Mutating a Minibinder Against a MarR Family Regulator

The target is a DNA-binding MarR family transcriptional regulator from Micrococcales.

Target sequence: MSSPTGEPDEQSTNGRSTTEERSSGYWYPHHQGATSVDVLNLLRRYRSAETDMRSRTRSSMNMNETDLIALRYLLKAQREDRVVLQRDLVRTLGVTSASVTALVDRLVKSGHVRREPHPNDRRAVIVVPTVDSDNEVRETLGAMHQRMIALVDGLDENELAAVAKFLGGMVSAVQASQSLDDELREVVREHNSGRGDSSPEHP

Starting binder sequence: MMSKEEFKEYLKSILKGMKEIFDEEEKKILERIYLSPHGKVLVFTPEEEEETLKKLNPEERRIFRRQLAYEALFDGWP

Predicted starting complex, target first:
């Protein structure tokens, strides 16, 4: 208990979790109903809760972070009927070939994946999740997912529209920042054909 | 990659893991939907989703839409 977890601004519990004191500018508990500050603080809290959930899932499945990321990627590919080679995990996970080999060895030993030879390339190894791996992840997360779906089912049409507008806008805002970086890189490249300045602002 | 028989067993195992989301009758409906002529994947294109929805009665559509929402959650997480 202690920390008023999940309560954005209506806390009678004091200070077990200290992160909320650092964000007091976004936490105005005297406001009834949701303000814009409340919404932004809730989004930040959701991201923190999501990080904590990932940690608990790893512990529940006795996996390190990279193992679970790899298994998740493989399970997604399997649902899409897409082949994943062991070497594809090097690029996908951004780790060394030796690290991927050790990772796949662990997942094979734990019964979560198996290796298959590639039919046309003797150097290629296909990595396939076992049938029980998908089931295990679904069971591990089942209660949380049920609560999330029940939450969404409980929203009326106006509430769904408002949430979709907010989340869609936030996605667009983040992506526009990335697009701006790309545009600035393009402008800098075009102007460097003429005269450079001494500014270190080149991306 | 998977034969049709392999996909059927895979689907049954996945549905077993969804006991918190769907009851046994709902799982039977989902199994039938996914074992249709395209039945080698759990991920449909938007066009395949629309075509599938058109063939379903209202209760089946509700169950299938709930499955689509569930897979979106599962795909992004643990």

All structures and binding effects described here are computed predictions, not experimental measurements.

1. Looking at E20->W/I21->A/K40->M/R66->E, the predicted binding verdict is strongly unfavorable, and the variant finds no reliable pose. In the starting binder, helical R66 forms a salt bridge with target D153, which a glutamate would probably repel. Alanine also shortens loop residue I21, which rests on target H145, Q146 and I149. The starting binder remains the working design.

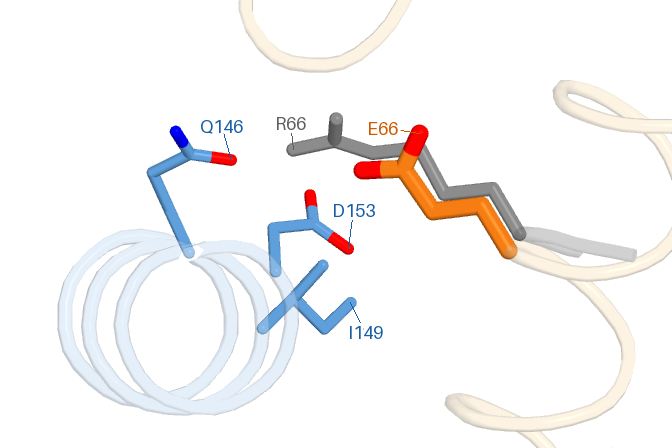
R66->E near target Q146, I149 and D153, with the old side chain gray, the new one orange and target residues blue. Dashes in these pictures mark polar contacts in a single prediction; a bond that most other predictions lack is treated as absent in the text.

2. M2->F/K16->F/R66->H/F74->Q is expected to weaken binding greatly, leaving no dependable placement. Binder F74 lies against target V137, R138 and H145, where polar glutamine may pack poorly. Histidine at 66 is shorter than arginine and mostly uncharged, so the bridge to target D153 is again at risk.

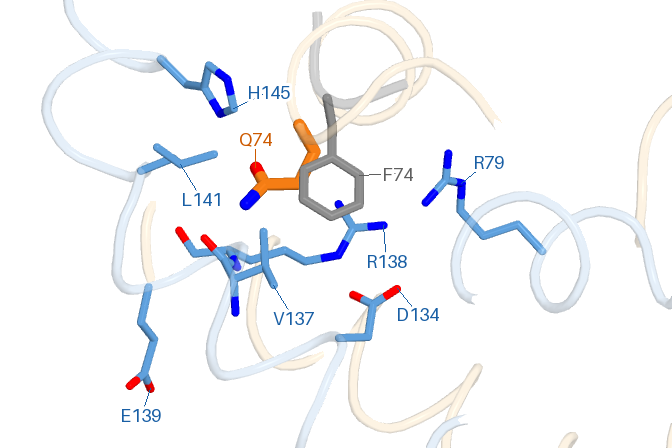
F74->Q among target R79, D134, V137, R138 and H145.

3. When G17->V/K19->R/L42->K/L73->M is applied, modelled contact with the target should weaken sharply, and no convincing complex emerges. Binder G17 hydrogen-bonds to target N135 through its backbone, perhaps leaving little room for valine. Lysine at 42 would put a positive charge beside target R79, while methionine alters the helical leucine that meets target H145, M148 and I149.

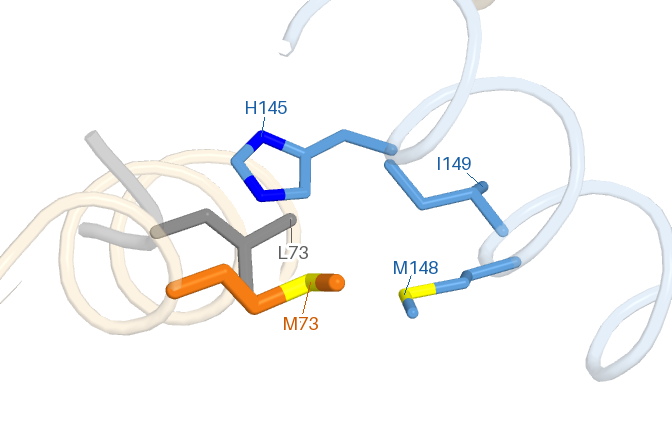
L73->M beside target H145, M148 and I149.

4. As for M2->R/L30->I/Y70->H/F74->M, the binder ends up binding better in the prediction. Binder M2 only grazes the target, whereas R2 forms a salt bridge with target D81 and a hydrogen bond to the Q78 backbone. H70 preserves the tyrosine's packing but not its hydrogen bond to target R138. M74 keeps to target V137, R138 and H145, and position 30 stays out of the interface. The new charge pair is a plausible source of the gain, though it is not tested alone. This variant becomes the working design.

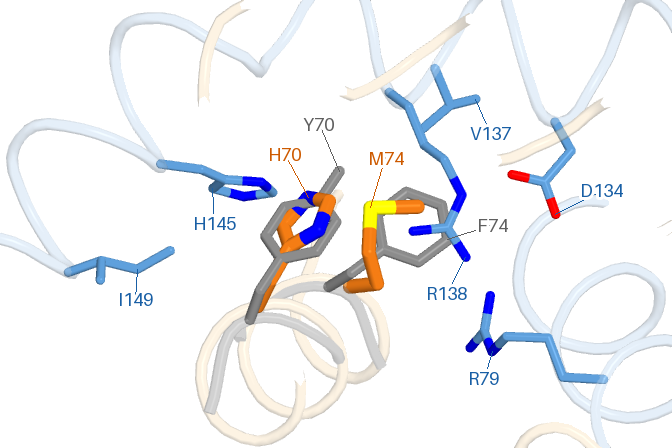
F74->M and Y70->H facing target V137, R138, H145 and I149.

5. Scoring M1->L/I14->V/K19->E/E71->H suggests essentially unchanged binding to the target. The smaller V14, in the binder's first helix, still reaches target R138 but leaves D134. H71 gives up the glutamate's salt bridges to target R79 and R138, so these seem less important than they look. The working design stays as it is.

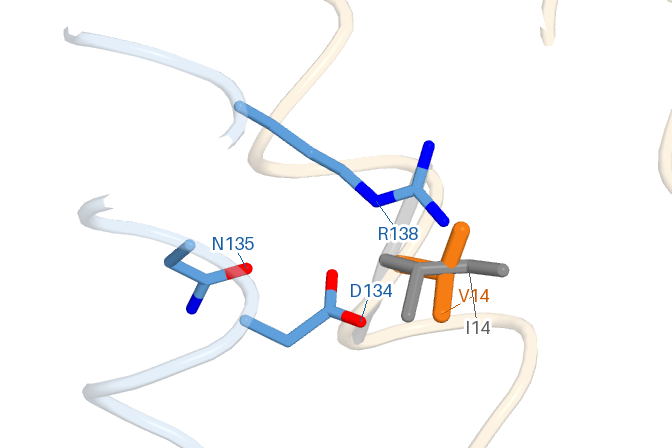
I14->V next to target D134, N135 and R138.

6. Looking at Y10->H/M74->Y, the computed verdict on binding is unfavorable. Binder Y10 spans target Q78 and R79, but the smaller histidine reaches only Q78. Y74 adds packing against target R79 and a hydrogen bond to D134, yet the variant is set aside. Either the loss at 10 dominates or the tyrosine carries a cost that its contacts do not reveal.

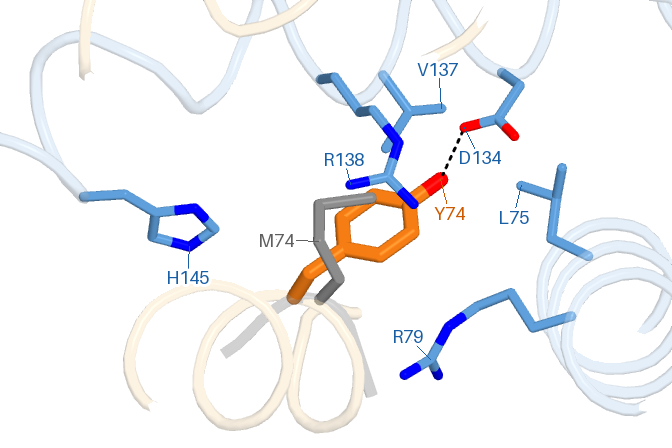
M74->Y amid target R79, D134, V137, R138 and H145.

7. R2->V/E71->K/L73->E/G76->A is expected to impair binding severely, with no trustworthy pose remaining. Valine cannot reproduce the salt bridge from binder R2 to target D81. Lysine at 71 would face the target's positive R79 and R138, and glutamate at 73 would press a charge against its nonpolar M148 and I149. Any of these could be responsible.

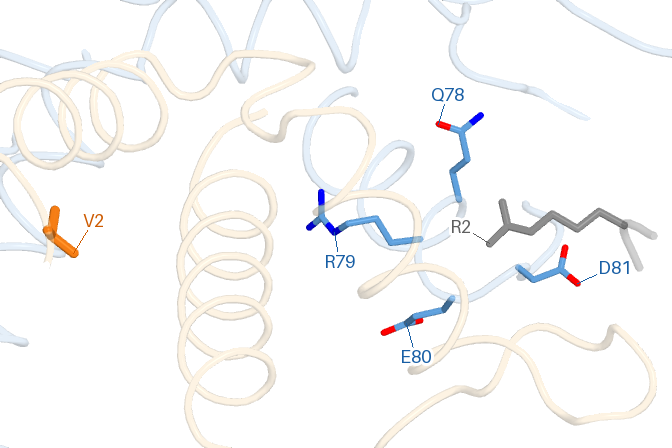
R2->V near target Q78, R79, E80 and D81.

8. When L42->Y/R66->P is applied, predicted binding should fall steeply, and the binder no longer docks convincingly. Proline removes the charge that pairs with target D153 and probably distorts the binder's fourth helix, since it lacks a backbone amide hydrogen. Tyrosine enlarges loop residue 42, whose backbone bonds to that of target R79, but its share is unknown.

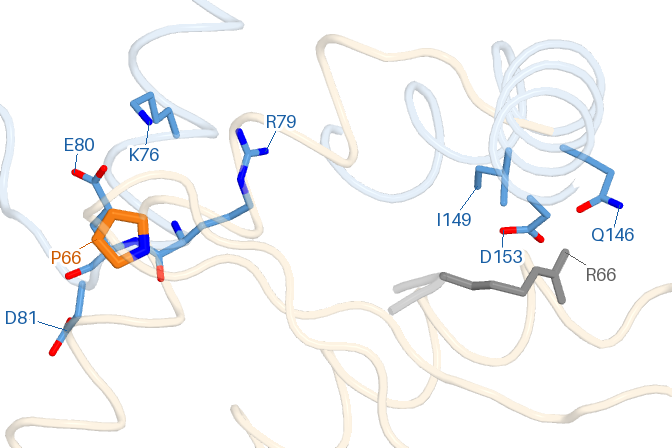
R66->P with target Q146, I149 and D153 among the residues drawn.

9. As for M18->Q/L73->Y, the modelled binder ends up binding worse. Q18 adds a hydrogen bond to target R138, while Y73 trades target I149 for L141. Binder I14, E20 and I21 lose contact with target D134, G142 and Q146, respectively. The larger ring may shift the binder enough to loosen these neighbors, and the working design is retained.

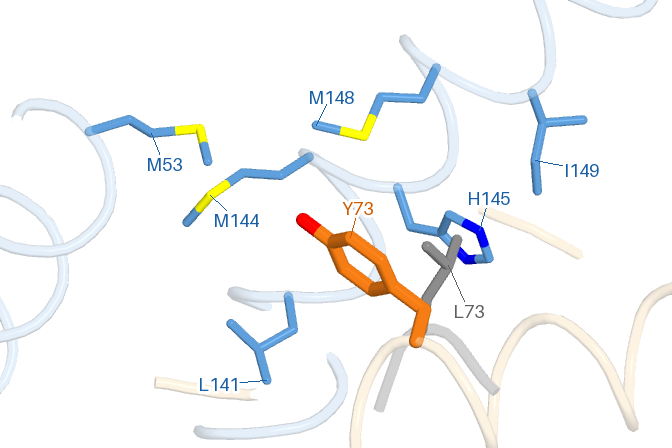
Target L141, H145, M148 and I149 around L73->Y.

10. Scoring R2->K/L42->F/V43->K/E71->S suggests little change in binding. K2 reproduces the arginine's interactions with target Q78 and D81, and F42 keeps the backbone bond to target R79. K43 gains a salt bridge with target E80 but sits near the like charge of K76, effects that may cancel. S71 leaves the interface, again suggesting that the glutamate is dispensable. None of these mutations is carried forward.

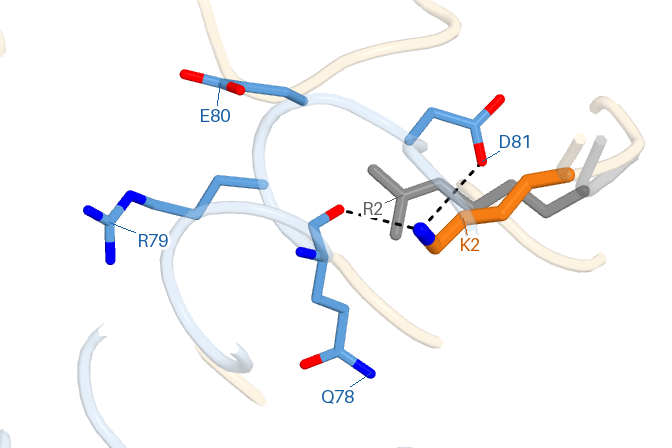
R2->K beside target Q78 and D81.

11. Looking at M1->Y/I14->K/A69->V/W77->L, the binding forecast is very unfavorable, and the binder's position becomes uncertain. Near the binder's C-terminus, W77 nestles among target L68, R72, L75, V137 and L141, a largely nonpolar site that leucine would fill less completely. Lysine at 14 would also bring a positive charge toward target R138. The two effects cannot be separated here.

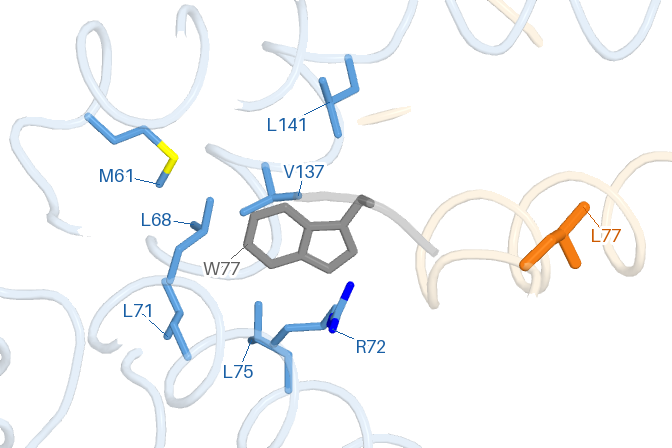
W77->L among target L68, R72, L75, V137 and L141.

12. Y10->D/S13->Y/R66->H/P78->M is expected to reduce binding substantially. D10 abandons target Q78 and R79 for V131, which Y13 also touches. H66 still meets target I149 but loses the salt bridge to D153, and binder R2 loses its bridge to target D81. The terminal M78 moves from target R54, T57 and L68 to R72, L75 and K76. These new contacts apparently cannot replace the lost charge pairs and packing.

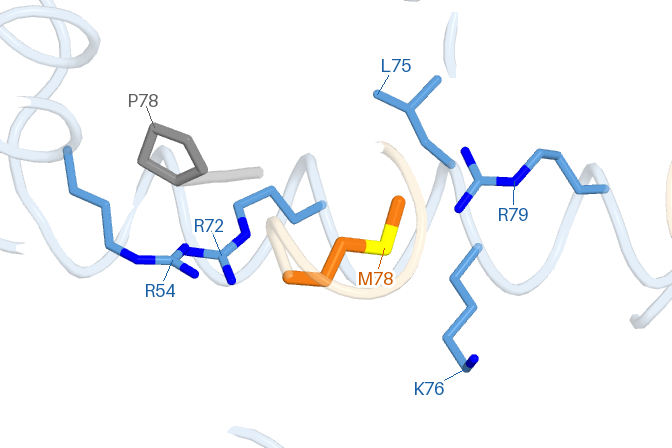
P78->M with target R54, R72, L75 and K76.

13. When R2->M/G17->A/E20->G/L73->E is applied, computed binding should deteriorate markedly, and no credible pose is found. Methionine undoes the pairing with target D81, and glycine removes the side chain that rests on target G142. The starting binder docks with M2, however, so that reversal alone is an unlikely cause. Placing E73 against target M148 and I149 is a stronger suspect.

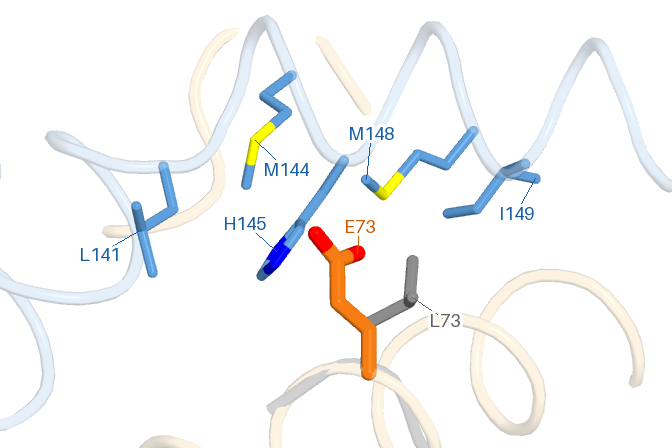
L73->E facing target H145, M148 and I149.

14. As for A69->L/W77->F, the binder is predicted to bind about as well as before. Helical L69 reaches target I149 and V152, where alanine makes only glancing contact. F77 withdraws from the tryptophan's nonpolar site, and binder P78 leaves target T57 and L68. A gain on the helix may offset a loss at the tail, or neither may matter much. The working design is unchanged.

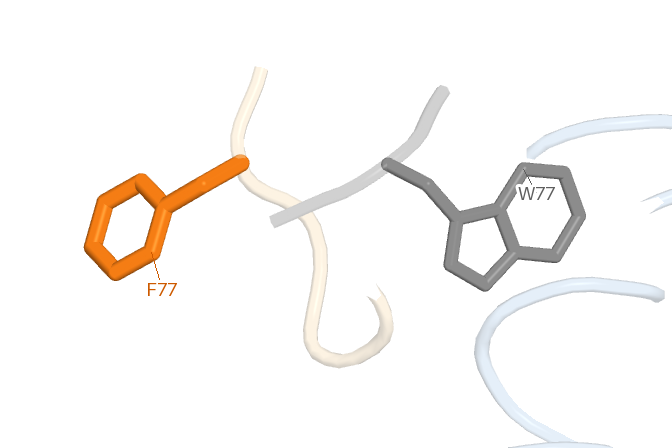
W77->F, with no target residue near enough to be drawn.

15. Scoring I14->V/D75->N suggests much the same binding to the target. This time V14 keeps the isoleucine's contacts with target D134 and R138. Neutral N75 forfeits the aspartate's salt bridges to target K76 and R79, perhaps at little cost because exposed charge pairs compete with water. The variant is not adopted.

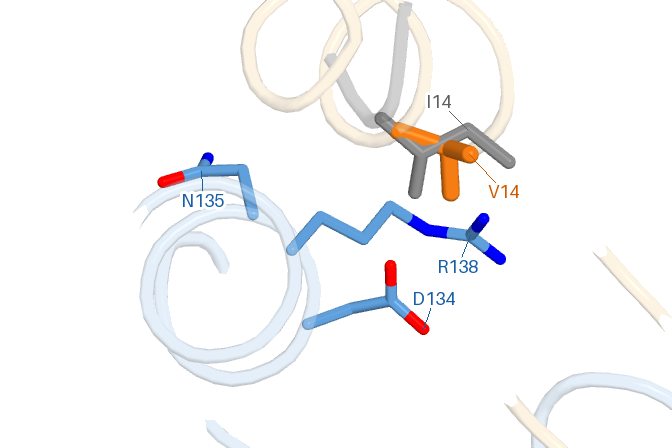
I14->V alongside target D134, N135 and R138.

16. Looking at Y10->H/R66->Q/L73->I/D75->E, the predicted verdict is heavily unfavorable, and the complex cannot be placed with confidence. Glutamine cannot form a salt bridge with target D153, and histidine shrinks the ring lying against target Q78 and R79. Isoleucine branches closer to the backbone than leucine and may fit target M148 and I149 less well. E75 at least preserves the charge.

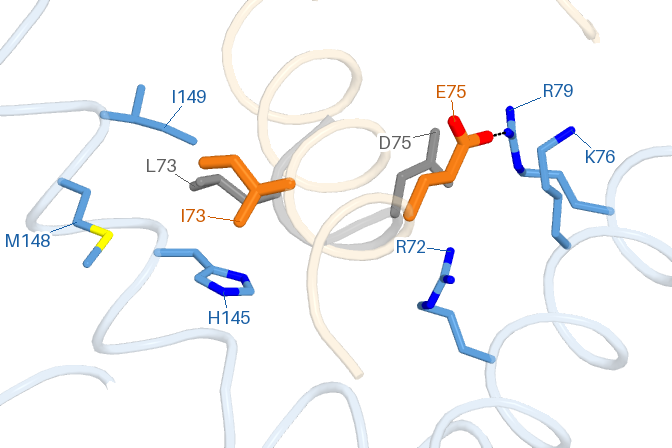
L73->I and D75->E near target K76, R79, H145, M148 and I149.

17. M1->S/P78->A is expected to improve binding. S1, like the methionine, only brushes target D81. A78 keeps the proline's contact with target L68, exchanges packing on R54 and T57 for R72, and hydrogen-bonds to R54 through its backbone. Binder G17 also gains a backbone bond to target E139. Removing the proline ring may let the tail settle more comfortably, although a role for S1 is not excluded. This variant becomes the working design.

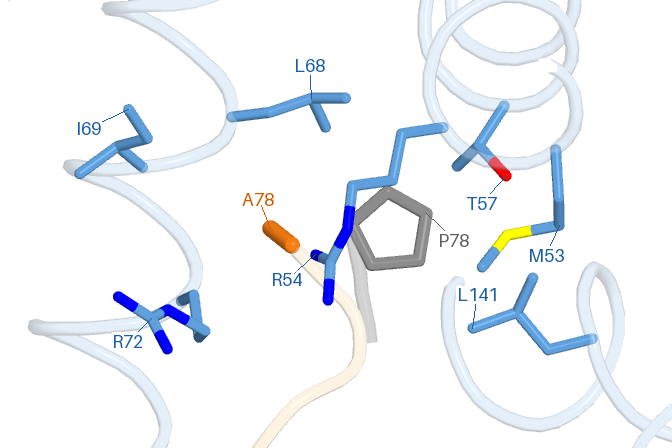
P78->A among target R54, T57, L68 and R72.

18. When H70->M/M74->Y is applied, modelled contact with the target should weaken greatly. M70 loses the histidine's packing on target R138. Y74 again reaches target R79 and D134, but now loses H145. Binder Y10 gives up a hydrogen bond to target D134, and binder G17 and E20 part from target E139 and G142. The tyrosine may compete for D134 and displace the first helix, though M70 could also contribute. The variant is set aside.

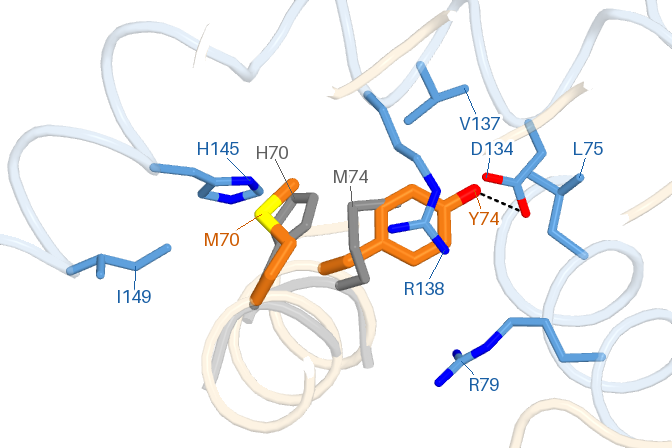
M74->Y and H70->M beside target R79, D134, R138, H145 and I149.

The best design is variant 17, which carries M1->S/M2->R/L30->I/Y70->H/F74->M/P78->A. It is predicted to bind far better than the starting binder, with a confidently modelled interface.

Final binder sequence: SRSKEEFKEYLKSILKGMKEIFDEEEKKIIERIYLSPHGKVLVFTPEEEEETLKKLNPEERRIFRRQLAHEALMDGWA

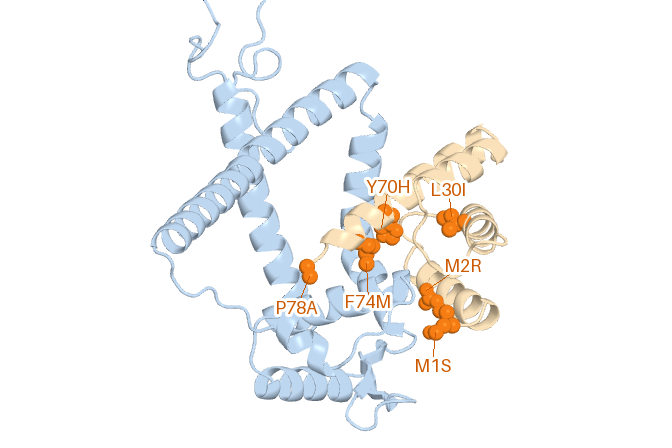
The final complex, with the target pale blue, the binder pale orange and side chains that differ from the start as orange spheres.

Against this target, the predictions favor a binder whose fourth helix presents arginine at 66 to target D153 and leucine at 73 to target H145, M148 and I149. Every variant that replaces either residue fares worse, although always alongside other mutations. Histidine at 70 and methionine at 74 suit the surface around target R138 and H145. Elsewhere, the models prefer arginine or lysine at binder position 2 for target D81, tyrosine at 10 for target Q78, R79 and D134, and isoleucine or valine at 14. Glycine at 17, glutamate at 20 and alanine at 78 are also worth keeping. Binder W77 fills a nonpolar site, though phenylalanine is tolerated together with L69.

The salt bridges from binder positions 71 and 75 appear optional. The changes to avoid, on these predictions, are loss of the positive charge at 66, a charged or bulky residue at 73, tyrosine at 74, and lysine at 14 or 71, where it would face the target's arginines.